The target was a phage tail assembly protein.

Target sequence: MKEKENELVNAEIVDQENILHLTTPLPNGQTEIYFDFAKLNGYALLACMSQAKKKDKLMTVPALSMEYQAMVAAAAAKMKYDDILNLSGPDFMAACLKAQNFLLPKEP

Starting antibody Fv, with heavy and light chains each numbered sequentially: VH: QVQLVQSGAEVKKPGASVKVSCKAFGYTLTYSIVHWVRQAPGQGLEWVGWIFFSEGITRYAQKFQGRVTMTRDTSISTAYMELSRLRSDDTAVYYCARARLRGYPRFPSWGQGTMVTVSS VL: DIQMTQSPSSVSASVGDRVTIACQASQYIDFLLNWYQQRPGKAPQLLIYAAINLASGVPSRFSGSGSGTDFTLTINSLQPEDFATYYCQQLNPKGSTFGGGTKLEIK

Every structure and binding outcome described here came from computational prediction, and none was measured.

The predicted effect of the first mutant, heavy R98→K with heavy G103→A, was weaker binding. In the starting design these CDR-H3 residues both made polar contacts: R98 formed a salt bridge with target E107, and the G103 backbone hydrogen-bonded to target Q100. The mutant could not be placed reliably on the target. Lysine keeps the charge but has less reach, and alanine restricts the backbone more than glycine, so either mutation could have been responsible. Neither was kept.

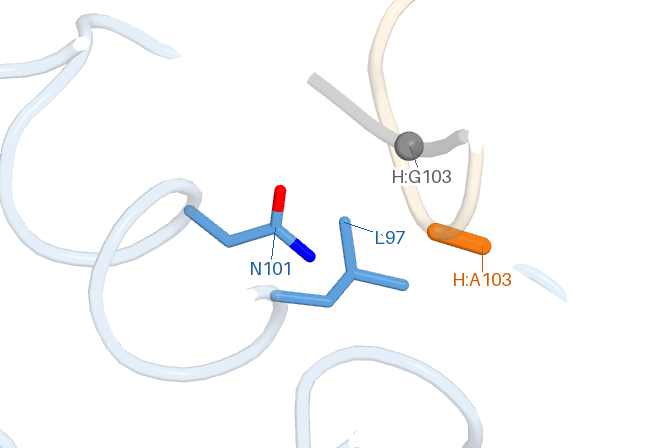
Heavy G103→A overlaid on the earlier pose near target L97 and N101, with the old side chain gray, the new one orange and target residues blue. Only one of the repeated predictions is pictured each time, with dashes for its possible hydrogen bonds; the text follows the consensus of the predictions, so the two can differ.

With light L32→Y, binding was expected to be far poorer than for the starting design, still the best design so far. This CDR-L1 leucine had rested against target M93, a natural pairing of nonpolar side chains. No dependable binding geometry emerged with tyrosine, whose rigid ring and polar hydroxyl may have fitted poorly there.

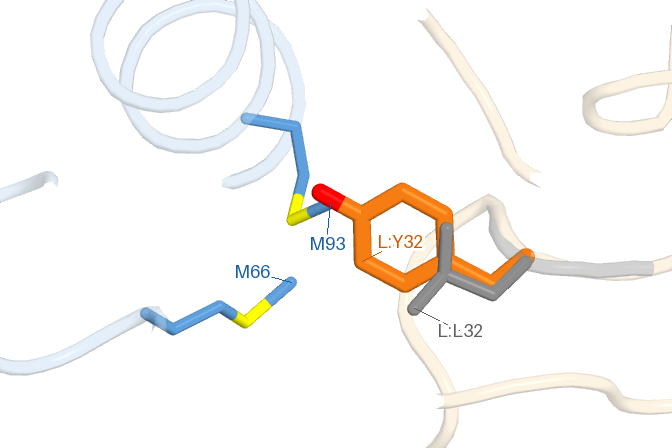
Light L32→Y overlaid on the earlier pose, beside target M66 and M93.

When heavy R100→G was put into the binder, predicted affinity fell sharply. Like heavy R98, this CDR-H3 arginine had formed a salt bridge with target E107. The mutant's contacts were uncertain, but glycine has no side chain to pair with a carboxylate, and it may also have loosened the loop.

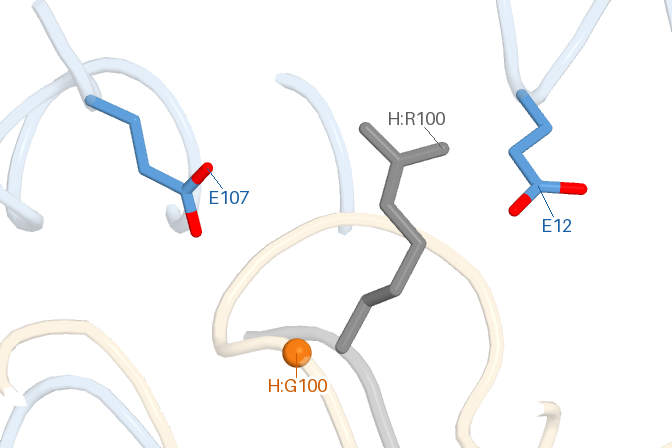
Heavy R100→G with target E12 and E107.

Next came heavy Y31→R, which was expected to worsen binding greatly. The CDR-H1 tyrosine had lain against target P105, E107 and P108, whereas the arginine mutant had no clear placement. A positive charge near a glutamate can look attractive, but aromatic rings stack well on prolines, and that broad contact was probably worth more.

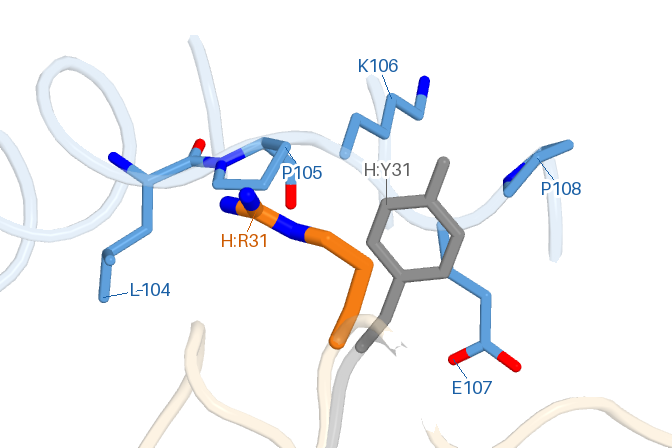
Heavy Y31→R overlaid on the earlier pose, along target L104 to P108.

The computed effect of heavy R100→N was much weaker binding, and the modelled complex was unreliable. Asparagine can donate hydrogen bonds, but it is short and neutral. Polarity alone apparently could not replace the salt bridge to target E107.

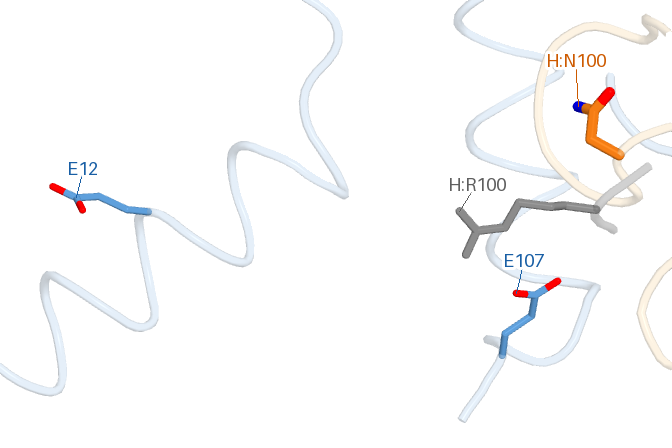
Heavy R100→N with target E12 and E107.

With light L32→W, binding was predicted to be poorer. The leucine's contact with target M93 again gave way to an uncertain arrangement. Both aromatic replacements had lost ground, suggesting that this spot suited a compact aliphatic side chain. Size was not the whole explanation, since the larger tryptophan did less harm than tyrosine.

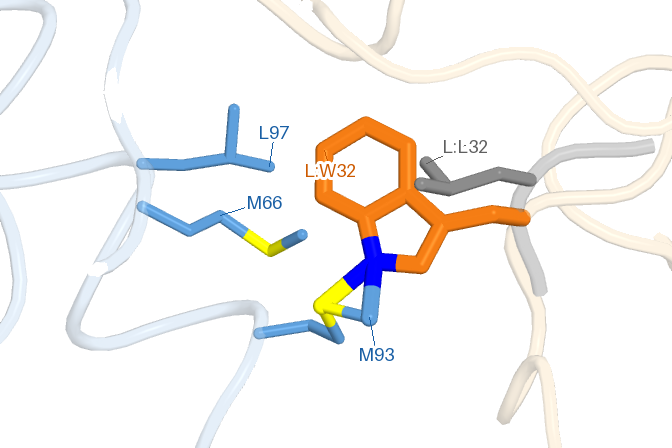
Light L32→W among target M66, M93 and L97.

When heavy I57→S and heavy G103→W went in together, predicted affinity dropped steeply. Heavy I57, in CDR-H2, had made a hydrophobic contact with target V61, which a small polar serine would struggle to maintain. Tryptophan meanwhile added great bulk where the CDR-H3 backbone had approached target Q100. With no trustworthy structure and two simultaneous mutations, the causes could not be separated.

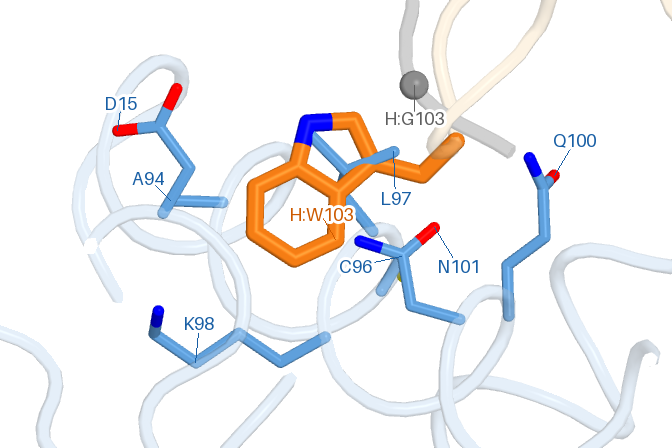
Heavy G103→W overlaid on the earlier pose, near target L97, Q100 and N101.

The next mutant carried heavy R102→Y, which was predicted to worsen binding severely. This CDR-H3 arginine had hydrogen-bonded to the backbone of target N101 and L104 while lying against target N101 and K106. How the mutant would sit was unresolved. Arginine's guanidinium group can serve several backbone carbonyls at once, something tyrosine's single hydroxyl probably could not imitate.

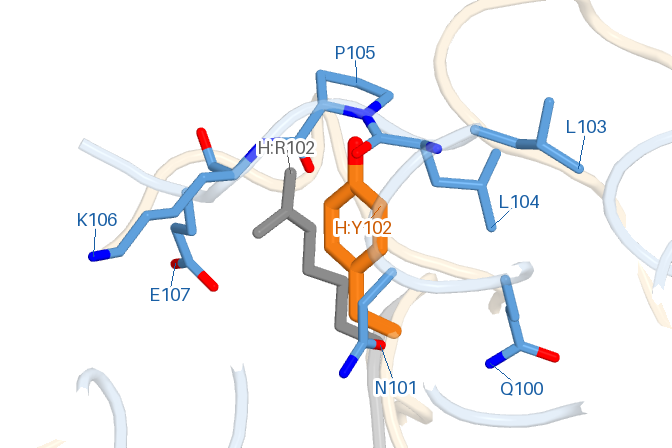
Heavy R102→Y overlaid on the earlier pose, with target N101, L104 and K106.

The expected effect of heavy R100→H was, again, much weaker binding, with no convincing model of the complex. Histidine is shorter than arginine and mostly uncharged at neutral pH. Glycine, asparagine and histidine had now all fared badly here, which pointed to the lost salt bridge with target E107 as their shared problem.

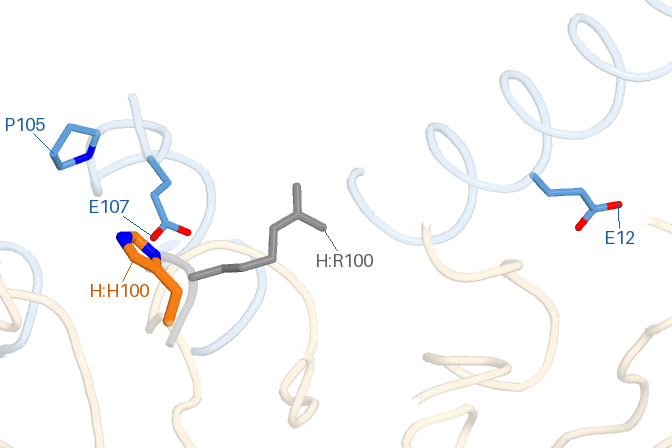
Heavy R100→H with target E12, P105 and E107.

With heavy F52→L and heavy Y104→W combined, binding was expected to be poorer. Heavy F52 in CDR-H2 had touched target V61, and heavy Y104 in CDR-H3 had leaned on target L97. Both replacements were hydrophobic, so altered shape was a plausible cause, but the new contacts could not be established and neither mutation could be singled out.

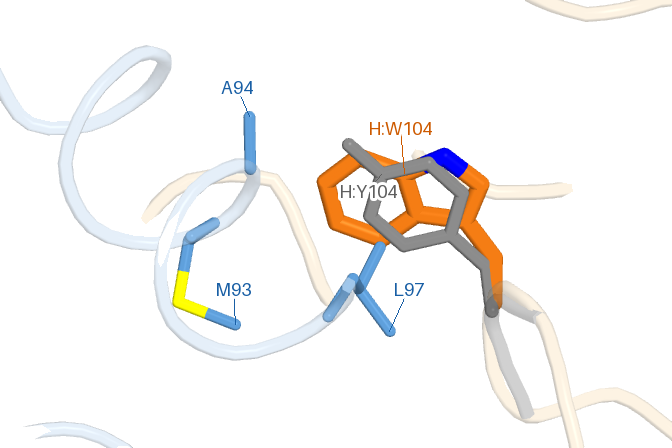
Heavy Y104→W beside target M93, A94 and L97.

When heavy R98→F and heavy G103→I were introduced, computed affinity fell a long way, and the binder's position became doubtful. Phenylalanine could not form the salt bridge to target E107, and branched isoleucine may have distorted the backbone that had met target Q100. Every mutant that replaced heavy G103 had done worse, although each carried a second mutation. The starting design remained the best design so far.

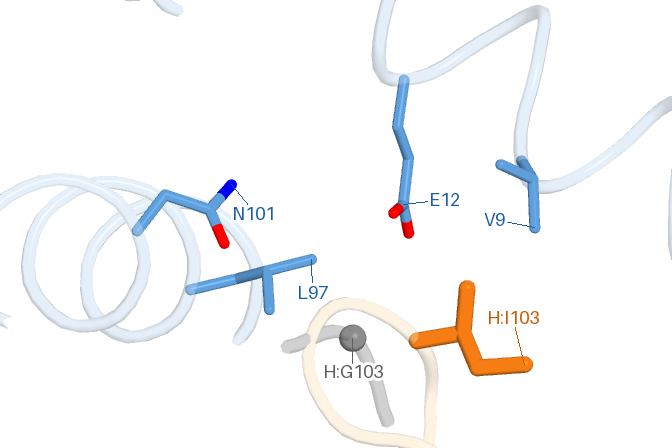
Heavy G103→I with target V9, E12, L97 and N101.

Then came light D30→F, which was predicted to improve binding. The CDR-L1 aspartate had sat against target G89 and M93, neither of which offered its charge a partner. Phenylalanine kept both contacts and also reached target F92. The gain probably came from matching a nonpolar stretch of helix with a nonpolar ring, which avoids the cost of stripping water from a carboxylate. This mutant became the best design so far.

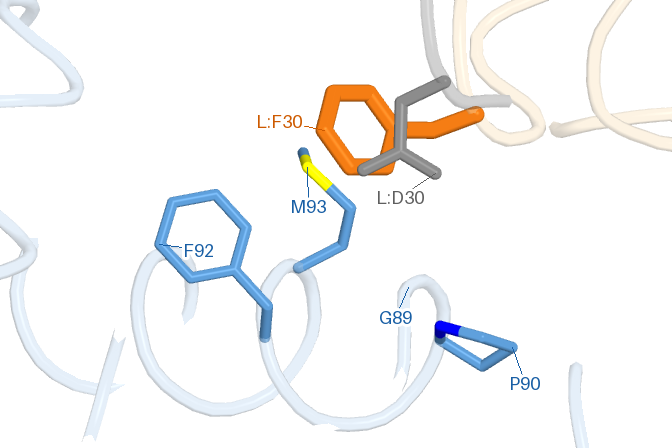
Light D30→F with target G89, P90, F92 and M93.

The effect of adding heavy F52→L and light K94→Y to that design was predicted to be stronger binding. At heavy position 52, leucine touched target V61 just as phenylalanine had. In CDR-L3, light K94 had formed a salt bridge with target D56, and tyrosine exchanged it for a hydrogen bond while settling against target D56 and L58. Elsewhere, light F30 gained a contact with target M66. Heavy L101 lost its backbone hydrogen bond to target Q100 and its contact with target L104, and the heavy G103 backbone lost a hydrogen bond to target N101.

The tyrosine's broader contact may have outweighed those losses, but neither mutation was tested alone. Heavy F52→L had now appeared in both a losing and a winning pair, showing how little a double mutant reveals about either part. Both mutations were carried forward with light D30→F.

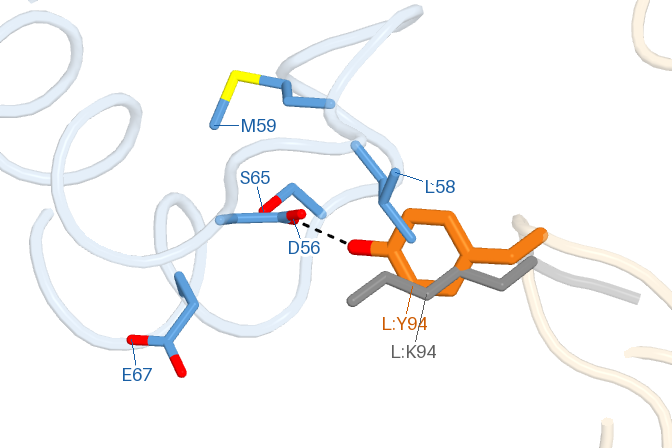
Light K94→Y near target D56, L58, M59 and S65.

With heavy R102→Y made in this new background, binding was expected to be far poorer. Here the arginine had hydrogen-bonded to the backbone of target N101, L104 and P105 and lain along target N101, L104 and K106. Tyrosine once more left the complex ill defined, suggesting that gains elsewhere had not made this network dispensable. The arginine stayed.

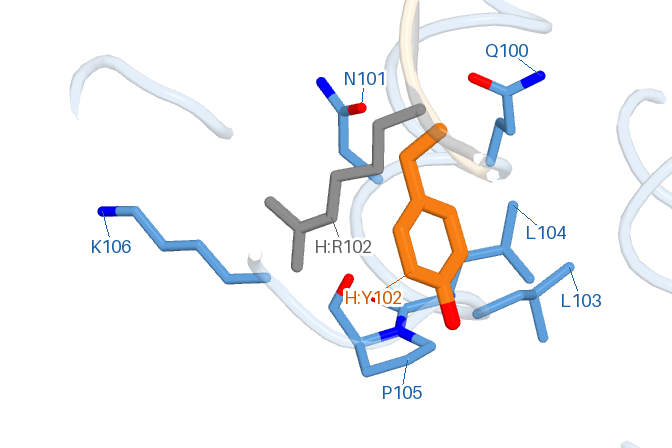
Heavy R102→Y overlaid on the earlier pose, with target N101, L104, P105 and K106.

When light P93→E was put into the binder, predicted affinity rose. The CDR-L3 proline had contacted target L64. Glutamate preserved that contact, extended to target S65 and hydrogen-bonded to the backbone of target M66. It also brought a negative charge close to target D56, but the added contacts apparently more than repaid any repulsion. This mutant became the best design so far.

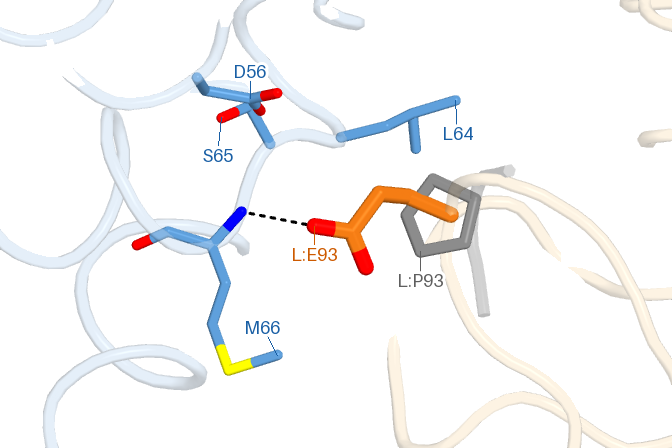
Light P93→E with target D56, L64, S65 and M66.

That was followed by light E93→D, which was expected to leave binding about the same. The shorter aspartate still touched target L64 and remained near target D56, but lost the contact with target S65 and the hydrogen bond to target M66. The contacts did not explain why this cost so little, and the result cautioned against crediting the earlier gain to that hydrogen bond alone. Glutamate was retained.

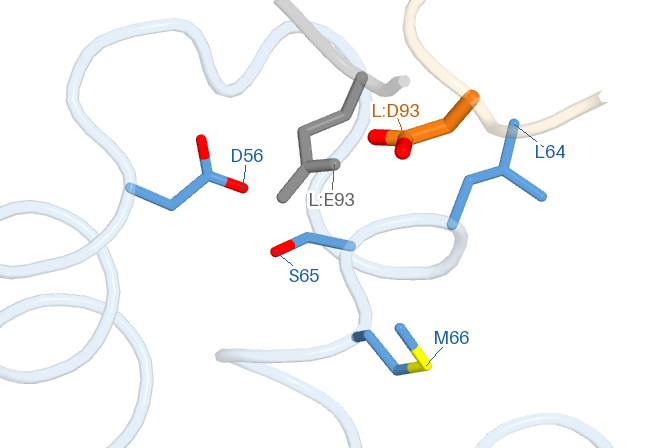
Light E93→D with target D56, L64, S65 and M66.

The best design overall carried heavy F52→L with light D30→F, P93→E and K94→Y. It was predicted to bind far better than the starting design, and its interface was modelled with confidence.

Final sequence: VH: QVQLVQSGAEVKKPGASVKVSCKAFGYTLTYSIVHWVRQAPGQGLEWVGWILFSEGITRYAQKFQGRVTMTRDTSISTAYMELSRLRSDDTAVYYCARARLRGYPRFPSWGQGTMVTVSS VL: DIQMTQSPSSVSASVGDRVTIACQASQYIFFLLNWYQQRPGKAPQLLIYAAINLASGVPSRFSGSGSGTDFTLTINSLQPEDFATYYCQQLNEYGSTFGGGTKLEIK

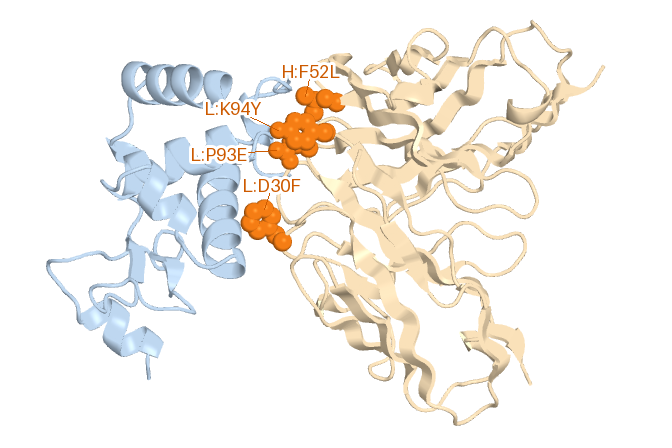
The whole final complex, with the target pale blue, the binder pale orange and the side chains that differ from the start as orange spheres.

Taken together, the predictions favored a binder that held the target's C-terminal loop with arginines and an aromatic ring. Heavy R98 and R100 paired with target E107, heavy R102 bonded to the nearby target backbone, and heavy Y31 covered target P105 and P108. Single mutations supported heavy Y31, R100 and R102 directly, while the case for heavy R98 and for glycine at heavy 103 rested on double mutants.

Along the target's helix, the models favored nonpolar surfaces: phenylalanine at light 30 against target M66, F92 and M93, and leucine at light 32 against target M93, with light F31 and heavy Y104 also lining this face. Heavy I33, L52 and I57 supplied aliphatic contacts to target L64 and V61. In CDR-L3, the favored combination was an acidic residue at light 93, where glutamate and aspartate did about equally well, and a tyrosine at light 94 beside target D56 and L58, tested only together with heavy L52.

The predictions argued against replacing the CDR-H3 arginines, trading heavy Y31 for arginine, placing an aromatic ring at light 32 and, less certainly, adding any side chain at heavy 103.